The binder covers a largely helical face of a reverse transcriptase zinc-binding domain-containing protein from Solanaceae, where aromatic and aliphatic side chains lie among charged ones. It is an 85-residue minibinder that meets this surface mainly through its second and third helices. All structures and binding outcomes here are computer predictions, not measurements.

Target sequence: MAKWGVTKNLTCPLCQEEDENIEHLFFTCKFIAGIWNKLLAWQGVQHTGMKWHEEVQWAIKYMKGRNSIAQVYRMCLAGTIYHVWIERNCRIFQTKQRSEEFMIRHIIREIHGIGSQQWRIGNRLQQLNNYP

Starting binder: DDEEIAEELLEALERLLRRLKSSDFITPEDVVEFKGLMYQLEQVLASVDDSDDTDEYFDRLDDLAAEFFEILEEQMQRIRERRKQ

Backbone model:
Amino acid sequence: MAKWGVTKNLTCPLCQEEDENIEHLFFTCKFIAGIWNKLLAWQGVQHTGMKWHEEVQWAIKYMKGRNSIAQVYRMCLAGTIYHVWIERNCRIFQTKQRSEEFMIRHIIREIHGIGSQQWRIGNRLQQLNNYP
Amino acid sequence: DDEEIAEELLEALERLLRRLKSSDFITPEDVVEFKGLMYQLEQVLASVDDSDDTDEYFDRLDDLAAEFFEILEEQMQRIRERRKQ
Repeated sequence: MAKWGVTKNLTCPLCQEEDENIEHLFFTCKFIAGIWNKLLAWQGVQHTGMKWHEEVQWAIKYMKGRNSIAQVYRMCLAGTIYHVWIERNCRIFQTKQRSEEFMIRHIIREIHGIGSQQWRIGNRLQQLNNYP
Repeated sequence: DDEEIAEELLEALERLLRRLKSSDFITPEDVVEFKGLMYQLEQVLASVDDSDDTDEYFDRLDDLAAEFFEILEEQMQRIRERRKQ
């Protein structure tokens, strides 16, 4: 059944170009970087192309506290980490594949769900551009 | 009571991080729990009245999220080291 010694390195099921590891998944994979950069653009965040360490250090410095901009960012980051993990697992076991666009819209929809119940977050979301 | 719920959620996040620090790996269930706690905390803390006391809850949230991100970075380092073997 499982032949552990047959396949020691798996190609990333998301981009199919590089070896898979946690550093790749968060967020150097071009499929995942595409998702994250579009979510940053949706939020009005100016940077792109940052590696995980750089993104985390930026977030620790600039995306903290109670303001709704930081709240949307933190939810986006947590949601992206989760959906990357789920999509990778789904593709490995061949149950389903979701496109970049589907994943972006799903994450945004989850955040709007929270905003519909919280006026501060909801007001911020109304100020953002709609994701095309 | 939103403040009581926020305290319970922050404590749950602290417990998650303690488990992760003693573990070699992050599981899919850990990531599910992290996302769920973060979403619930953002929702509850958005409903608590503005005050200096509520700033403390956001400070705790920020610190705990940063710890989770550092644990992810440590996992990336462990993966690199294993690939050399």

Each design is built on the best design so far and compared with it. Mutated residues always belong to the binder, and the partners they touch belong to the target.

We begin with Tyr39 to Met in helix 2, where the tyrosine lies against Met75, Gly79 and Ile114 and hydrogen-bonds to Glu110. The mutation is predicted to leave a poorer binder. Methionine keeps Met75 and Ile114 but has no hydroxyl to offer Glu110, which may be the cost here.

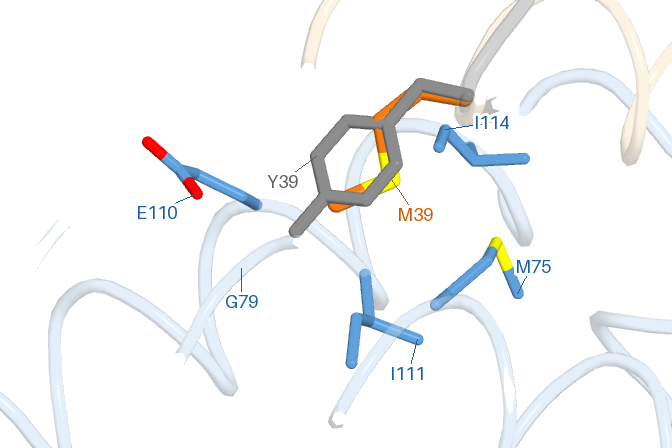
Tyr39 to Met, with the old side chain gray, the new one orange, and target residues including Met75, Glu110 and Ile114 blue. The close-ups each come from a single predicted structure, whose polar contacts are dashed; some don't hold up in repeat predictions, and the text doesn't count them.

Ala65 to Leu changes a helix 3 residue with no steady target contact. It is expected to leave the complex about as strong as before. Leucine reaches Arg74, but touching a flexible, charged side chain apparently adds little, and alanine stays.

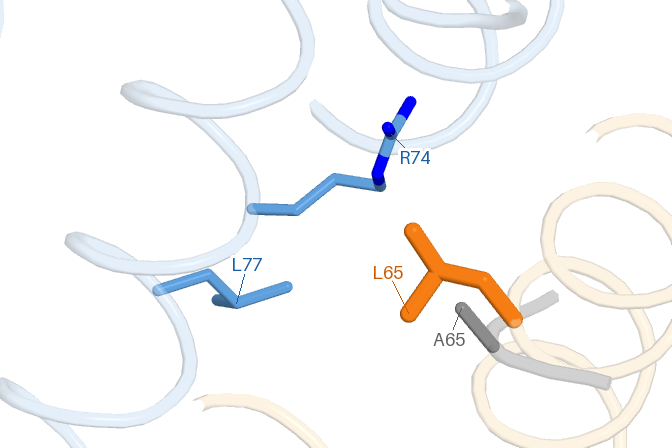
Ala65 to Leu, beside target Arg74 and Leu77.

Phe58 to Ser replaces a helix 3 ring resting on Gly65, Arg66 and Gln71. Predicted binding suffers badly. Serine touches Arg66 and hydrogen-bonds to its backbone, but leaves the other two, and binder Glu42 loses some contacts as well. One small polar group probably cannot replace the ring's broad surface.

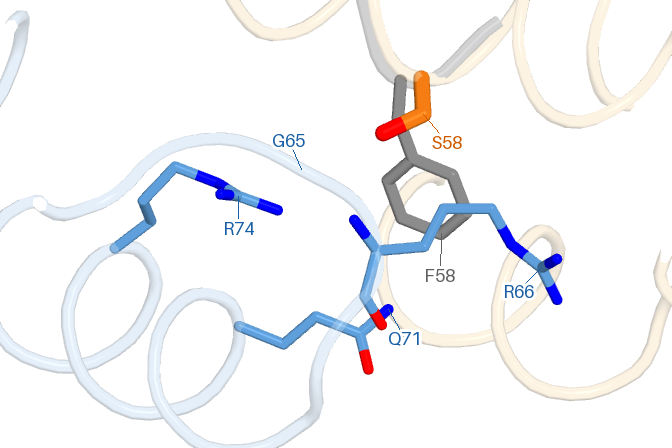
Phe58 to Ser, with target Gly65, Arg66, Gln71 and Arg74.

Tyr39 to His returns to the tyrosine spanning Met75, Ile114 and Glu110. The model finds it unfavorable for binding. Histidine retains the two hydrophobic partners and hydrogen-bonds to the Met75 backbone, yet like methionine it misses Glu110 and Gly79, suggesting that tyrosine's reach helps in this setting.

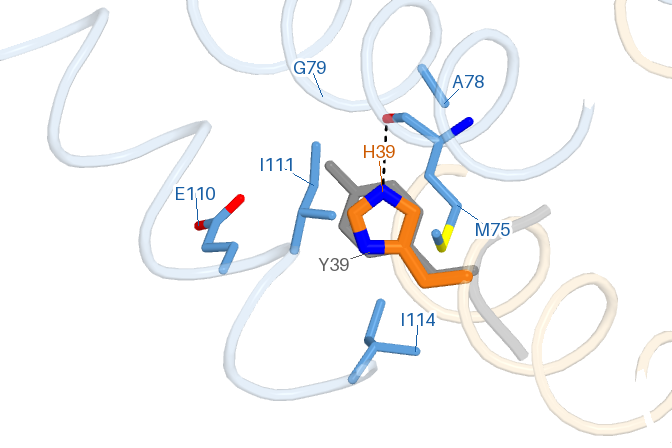
Tyr39 to His, near target Met75, Glu110 and Ile114.

Pro28 to Asp alters a residue early in helix 2 that leans on Trp85. On this prediction, it would make binding stronger, and the mutation is carried forward. Aspartate hydrogen-bonds to Trp85 and Asn89 and touches Ile86, while binder Ile26 takes up contact with Trp85. A short carboxylate seems well placed to accept bonds from the indole and amide.

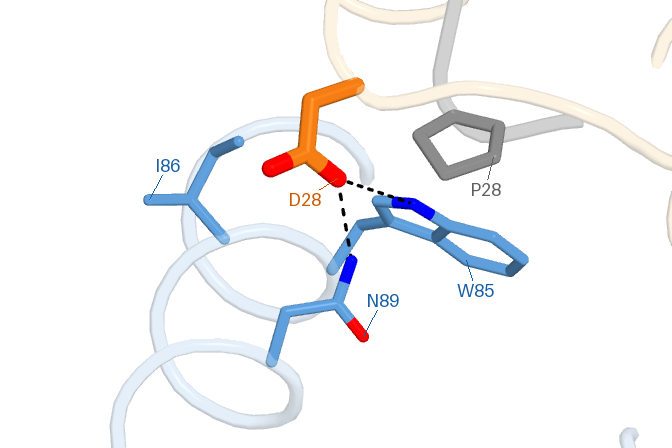
Pro28 to Asp, with target Trp85, Ile86 and Asn89.

Phe69 to Val shrinks a helix 3 side chain nestled against Trp52, Leu77 and Ile81. Against the best design so far, it is predicted to give a poorer binder. Valine touches only Trp52, presumably leaving this hydrophobic patch underfilled.

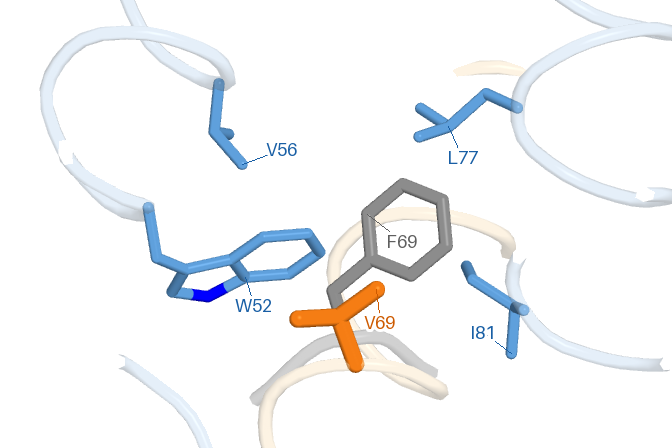
Phe69 to Val, among target Trp52, Val56, Leu77 and Ile81.

Val32 to Trp and Lys35 to Tyr come together in helix 2. Both old residues touch Tyr82, and the lysine also meets Gly79 and forms a salt bridge with Glu110. The pair is expected to weaken the complex greatly. The binder shifts, bringing the tryptophan to Leu25, Ile81 and Trp85 and the tyrosine to Phe26, Ala78 and Ile81. Added bulk and the lost salt bridge are both plausible causes.

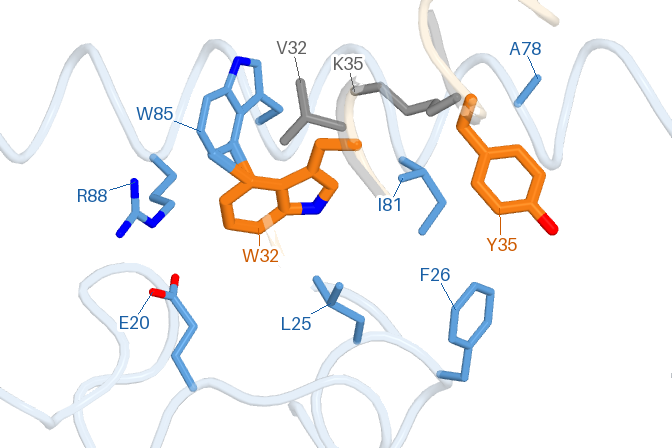
Val32 to Trp and Lys35 to Tyr, with the old binder laid onto the new pose near target Leu25, Phe26, Ile81 and Trp85.

Next, Asp28 to Glu lengthens the residue bonded to Trp85 and Asn89, while Phe69 to Asp replaces the ring against Trp52, Leu77 and Ile81. Computed binding suffers. The pose moves, Glu28 touches Trp85 and Ile86 without the hydrogen bonds, and Asp69 bonds to Trp52 and His53, away from Leu77 and Ile81. Either mutation could be responsible.

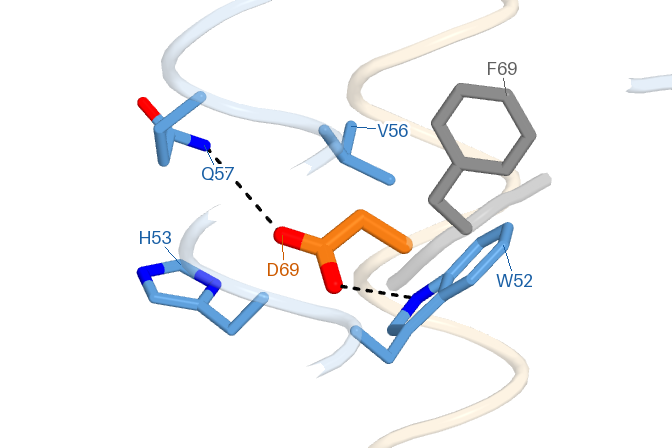
Phe69 to Asp, with the old binder laid onto the new pose beside target Trp52, His53 and Val56.

Glu42 to Leu removes a helix 2 residue that hydrogen-bonds to Gln71, pairs with Arg74 and touches Met75. The change comes out roughly neutral for predicted binding and is not kept. Leucine still contacts Arg74 and Met75, and binder Asp59 gains a salt bridge to target Lys64, perhaps offsetting the lost polar bonds.

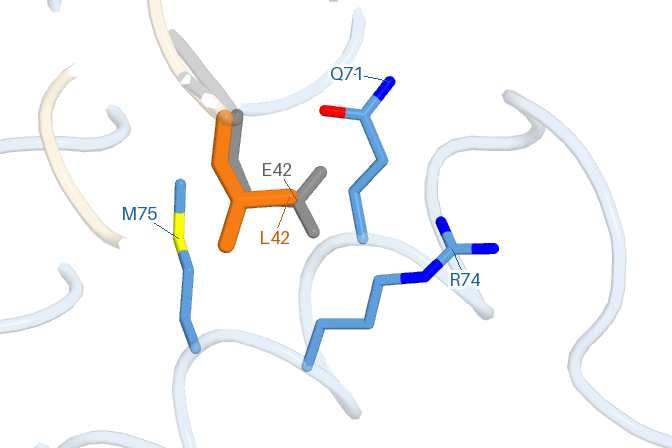
Glu42 to Leu, with target Gln71, Arg74 and Met75.

Val32 to Gly strips away the side chain against Tyr82, and Tyr39 to Met again replaces the tyrosine touching Met75, Glu110 and Ile114. On this prediction, the two would make binding stronger, and both are carried forward. Glycine scarcely meets Tyr82, methionine holds Met75 and Ile114, and binder Lys35 gains Ala78. Helix 2 may settle differently with less bulk, but the contacts do not really explain the gain. Methionine alone did worse in the starting design, and glycine is untested alone, so the credit stays with the pair.

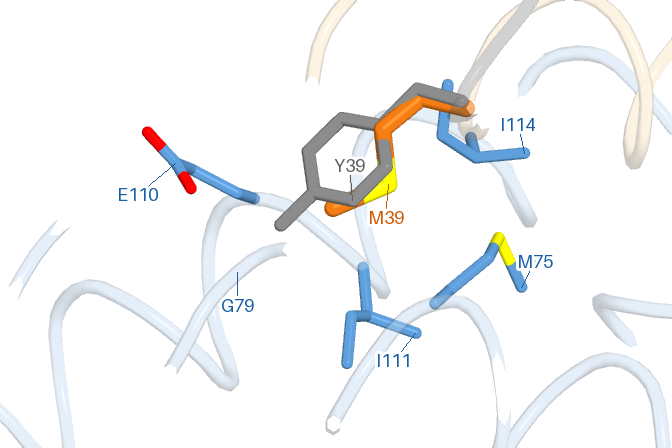
Tyr39 to Met, with target Met75, Gly79, Glu110 and Ile114.

Glu42 to Tyr, at the partner of Gln71 and Arg74, is combined with Phe69 to Arg, at the ring touching Trp52, Val56, Leu77 and Ile81. The result is predicted to be a poorer binder. Tyr42 keeps its neighbors without the polar bonds, while Arg69 pairs with Glu23 and retains only Trp52 from the patch. That retreat resembles the valine result, though Tyr42 may contribute too.

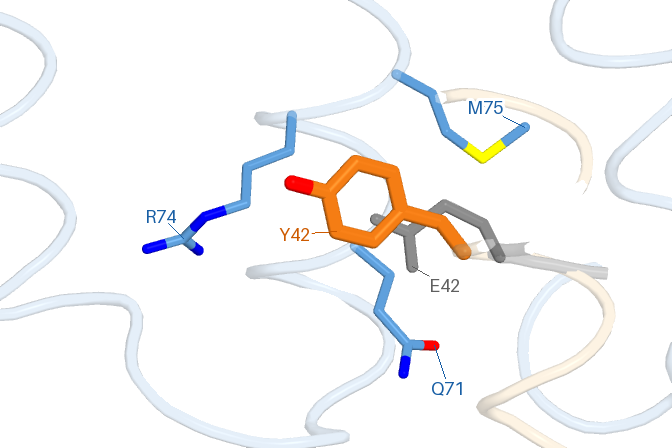
Glu42 to Tyr, beside target Gln71, Arg74 and Met75.

Asp49 to Ser changes a loop residue that only grazes Arg66, and Asp55 to Asn neutralizes a helix 3 salt bridge to the same arginine. They are expected to leave the complex essentially unchanged, and neither is retained. Serine remains peripheral and asparagine hydrogen-bonds to Arg66, apparently an adequate substitute.

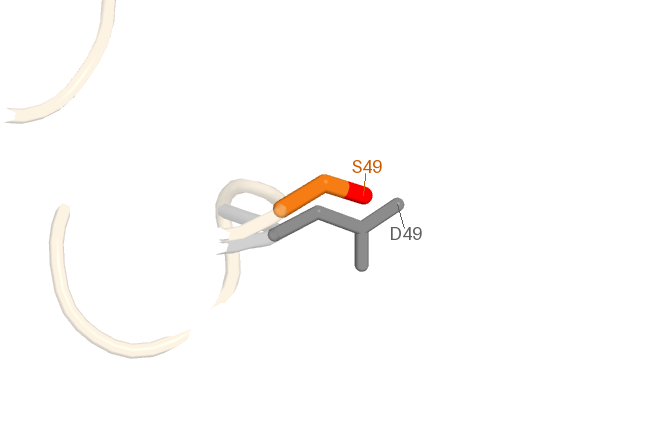
Asp49 to Ser, with no target residue close enough to be drawn.

Leu72 to Phe enlarges a helix 3 residue that now touches Ile22 and Trp85. Modelled binding improves, and this becomes the best design so far. The ring keeps both partners and adds target Phe26, Trp52 and Ile81. It probably fills an aromatic-lined hollow that leucine only partly occupies.

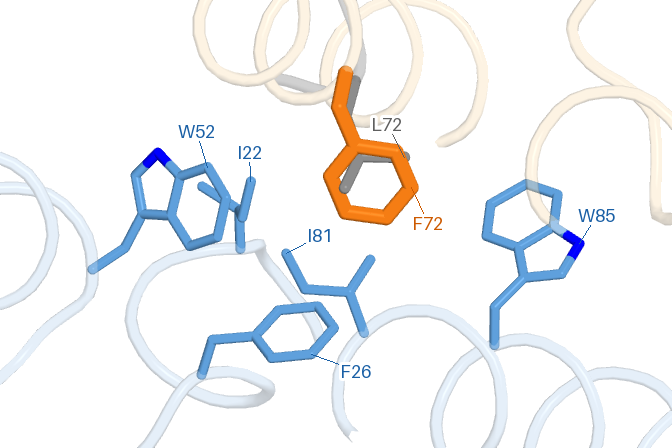
Leu72 to Phe, among target Ile22, Phe26, Trp52, Ile81 and Trp85.

Ile26 to Phe changes a binder loop residue against Trp85, and Met76 to Glu changes a helix 3 residue against Ile22 and Trp85. The combination is computed to be unfavorable for binding. Both new residues hydrogen-bond to Trp4, the phenylalanine through its backbone, but position 76 leaves Trp85 and binder Ser51 and Asp55 lose their bonds to Arg66. A charge beside Ile22 may fit poorly, though neither mutation is isolated.

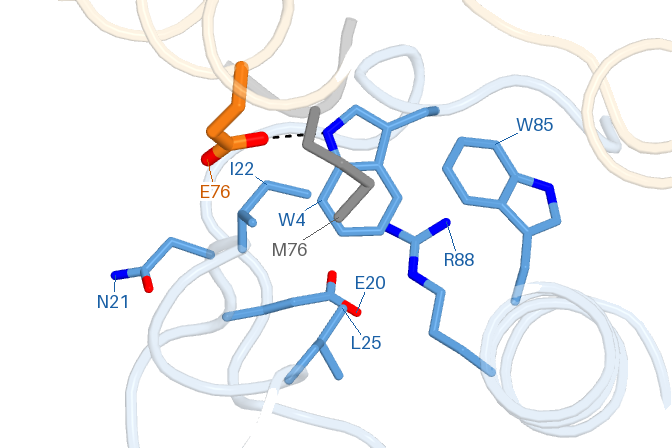
Met76 to Glu, with target Trp4, Asn21, Ile22 and Trp85.

Asp50 to Thr removes a loop carboxylate bridging Arg66 and Arg120. On this prediction, binding would be little different, so aspartate stays. Threonine makes neither salt bridge and hardly reaches Arg66. Such pairs at the rim may be worth little because water competes for them.

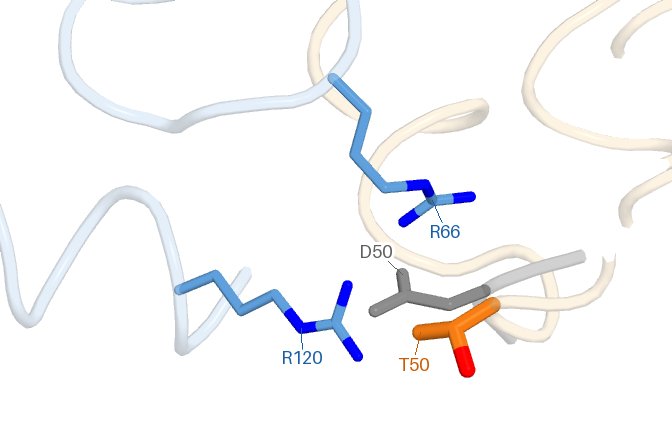
Asp50 to Thr, near target Arg66 and Arg120.

Ser47 to Asp replaces a helix 2 residue hydrogen-bonded to Gln118, while Phe58 to Glu replaces the ring on Gly65, Arg66 and Gln71. Together they are predicted to make a far poorer binder. It adopts a different pose, with Asp47 paired to Arg66 and Glu58 against Val56, Gln57 and Ile60. Losing the ring is a likely factor, given the serine result, but Asp47 cannot be excluded.

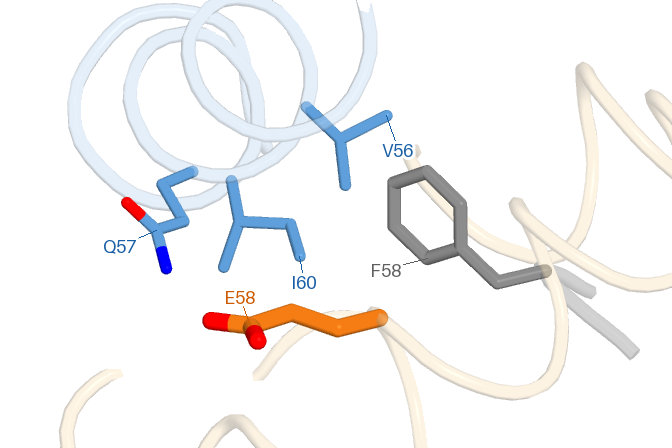
Phe58 to Glu, with the old binder laid onto the new pose near target Val56, Gln57 and Ile60.

Lys35 to Arg changes the residue that crosses Ala78, Gly79 and Tyr82 to pair with Glu110, and Phe58 to Tyr adds a hydroxyl to the ring by Gly65, Arg66 and Gln71. The complex is expected to be about as strong, and the pair is set aside. Arginine reproduces lysine's contacts, while tyrosine keeps Gly65 and Arg66 and hydrogen-bonds to Gln71. Both seem to preserve the chemistry that matters.

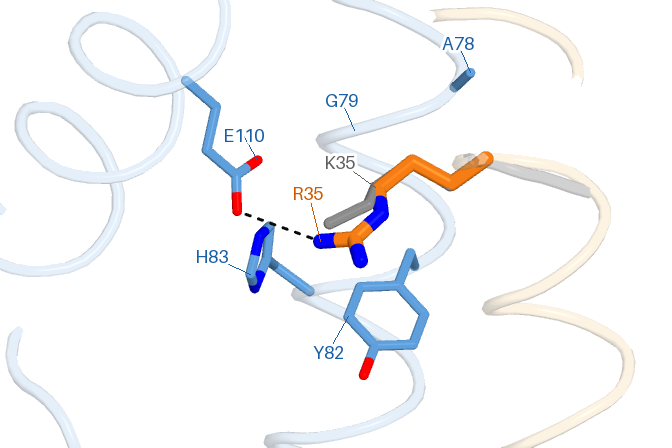
Lys35 to Arg, with target Ala78, Gly79, Tyr82 and Glu110.

Phe58 to Tyr is then made alone, at the same ring against Gly65, Arg66 and Gln71. Predicted binding is essentially unaffected, and phenylalanine stays. The Gln71 hydrogen bond forms again without evident benefit, suggesting that the ring does the work.

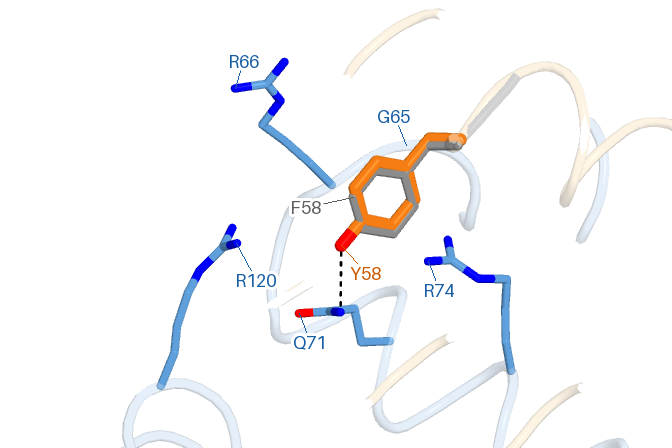
Phe58 to Tyr, with target Gly65, Arg66 and Gln71.

The best design overall carries Pro28 to Asp, Val32 to Gly, Tyr39 to Met and Leu72 to Phe. It is predicted to bind far better than the start, with a confidently modelled interface.

Final binder: DDEEIAEELLEALERLLRRLKSSDFITDEDVGEFKGLMMQLEQVLASVDDSDDTDEYFDRLDDLAAEFFEIFEEQMQRIRERRKQ

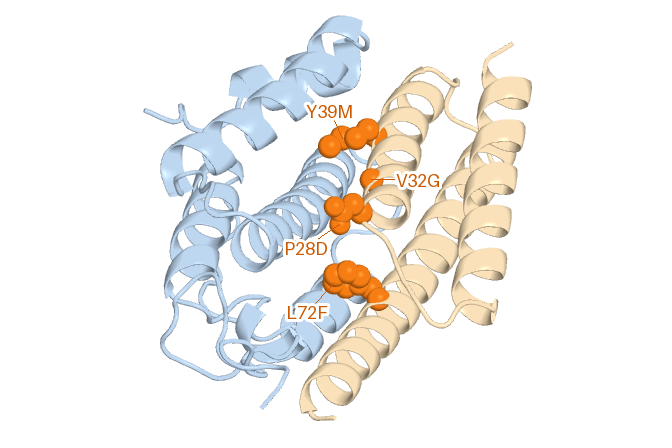
The whole final complex, target pale blue and binder pale orange, with side chains that differ from the start as orange spheres.

For this target, the predictions favor three aromatic anchors on helix 3: Phe or Tyr at 58 against target Gly65, Arg66 and Gln71, Phe69 over the Trp52, Leu77 and Ile81 patch, and Phe72 between Trp52 and Trp85. On helix 2 they favor Asp28 bonding to target Trp85 and Asn89, and are compatible with Lys or Arg at 35 facing Glu110. Met39 against target Met75 and Ile114 is favored only in the design that also has Gly32.

The binder's acidic residues at 42, 49, 50 and 55 tolerate some neutral replacements, and extra bulk at 65 brings no predicted gain. The changes to avoid are small or charged side chains at 58 and 69 and large aromatics at 32 and 35 together, although the charged and bulky substitutions were seen only in pairs. In these models, new polar bonds do not make up for a lost aromatic anchor.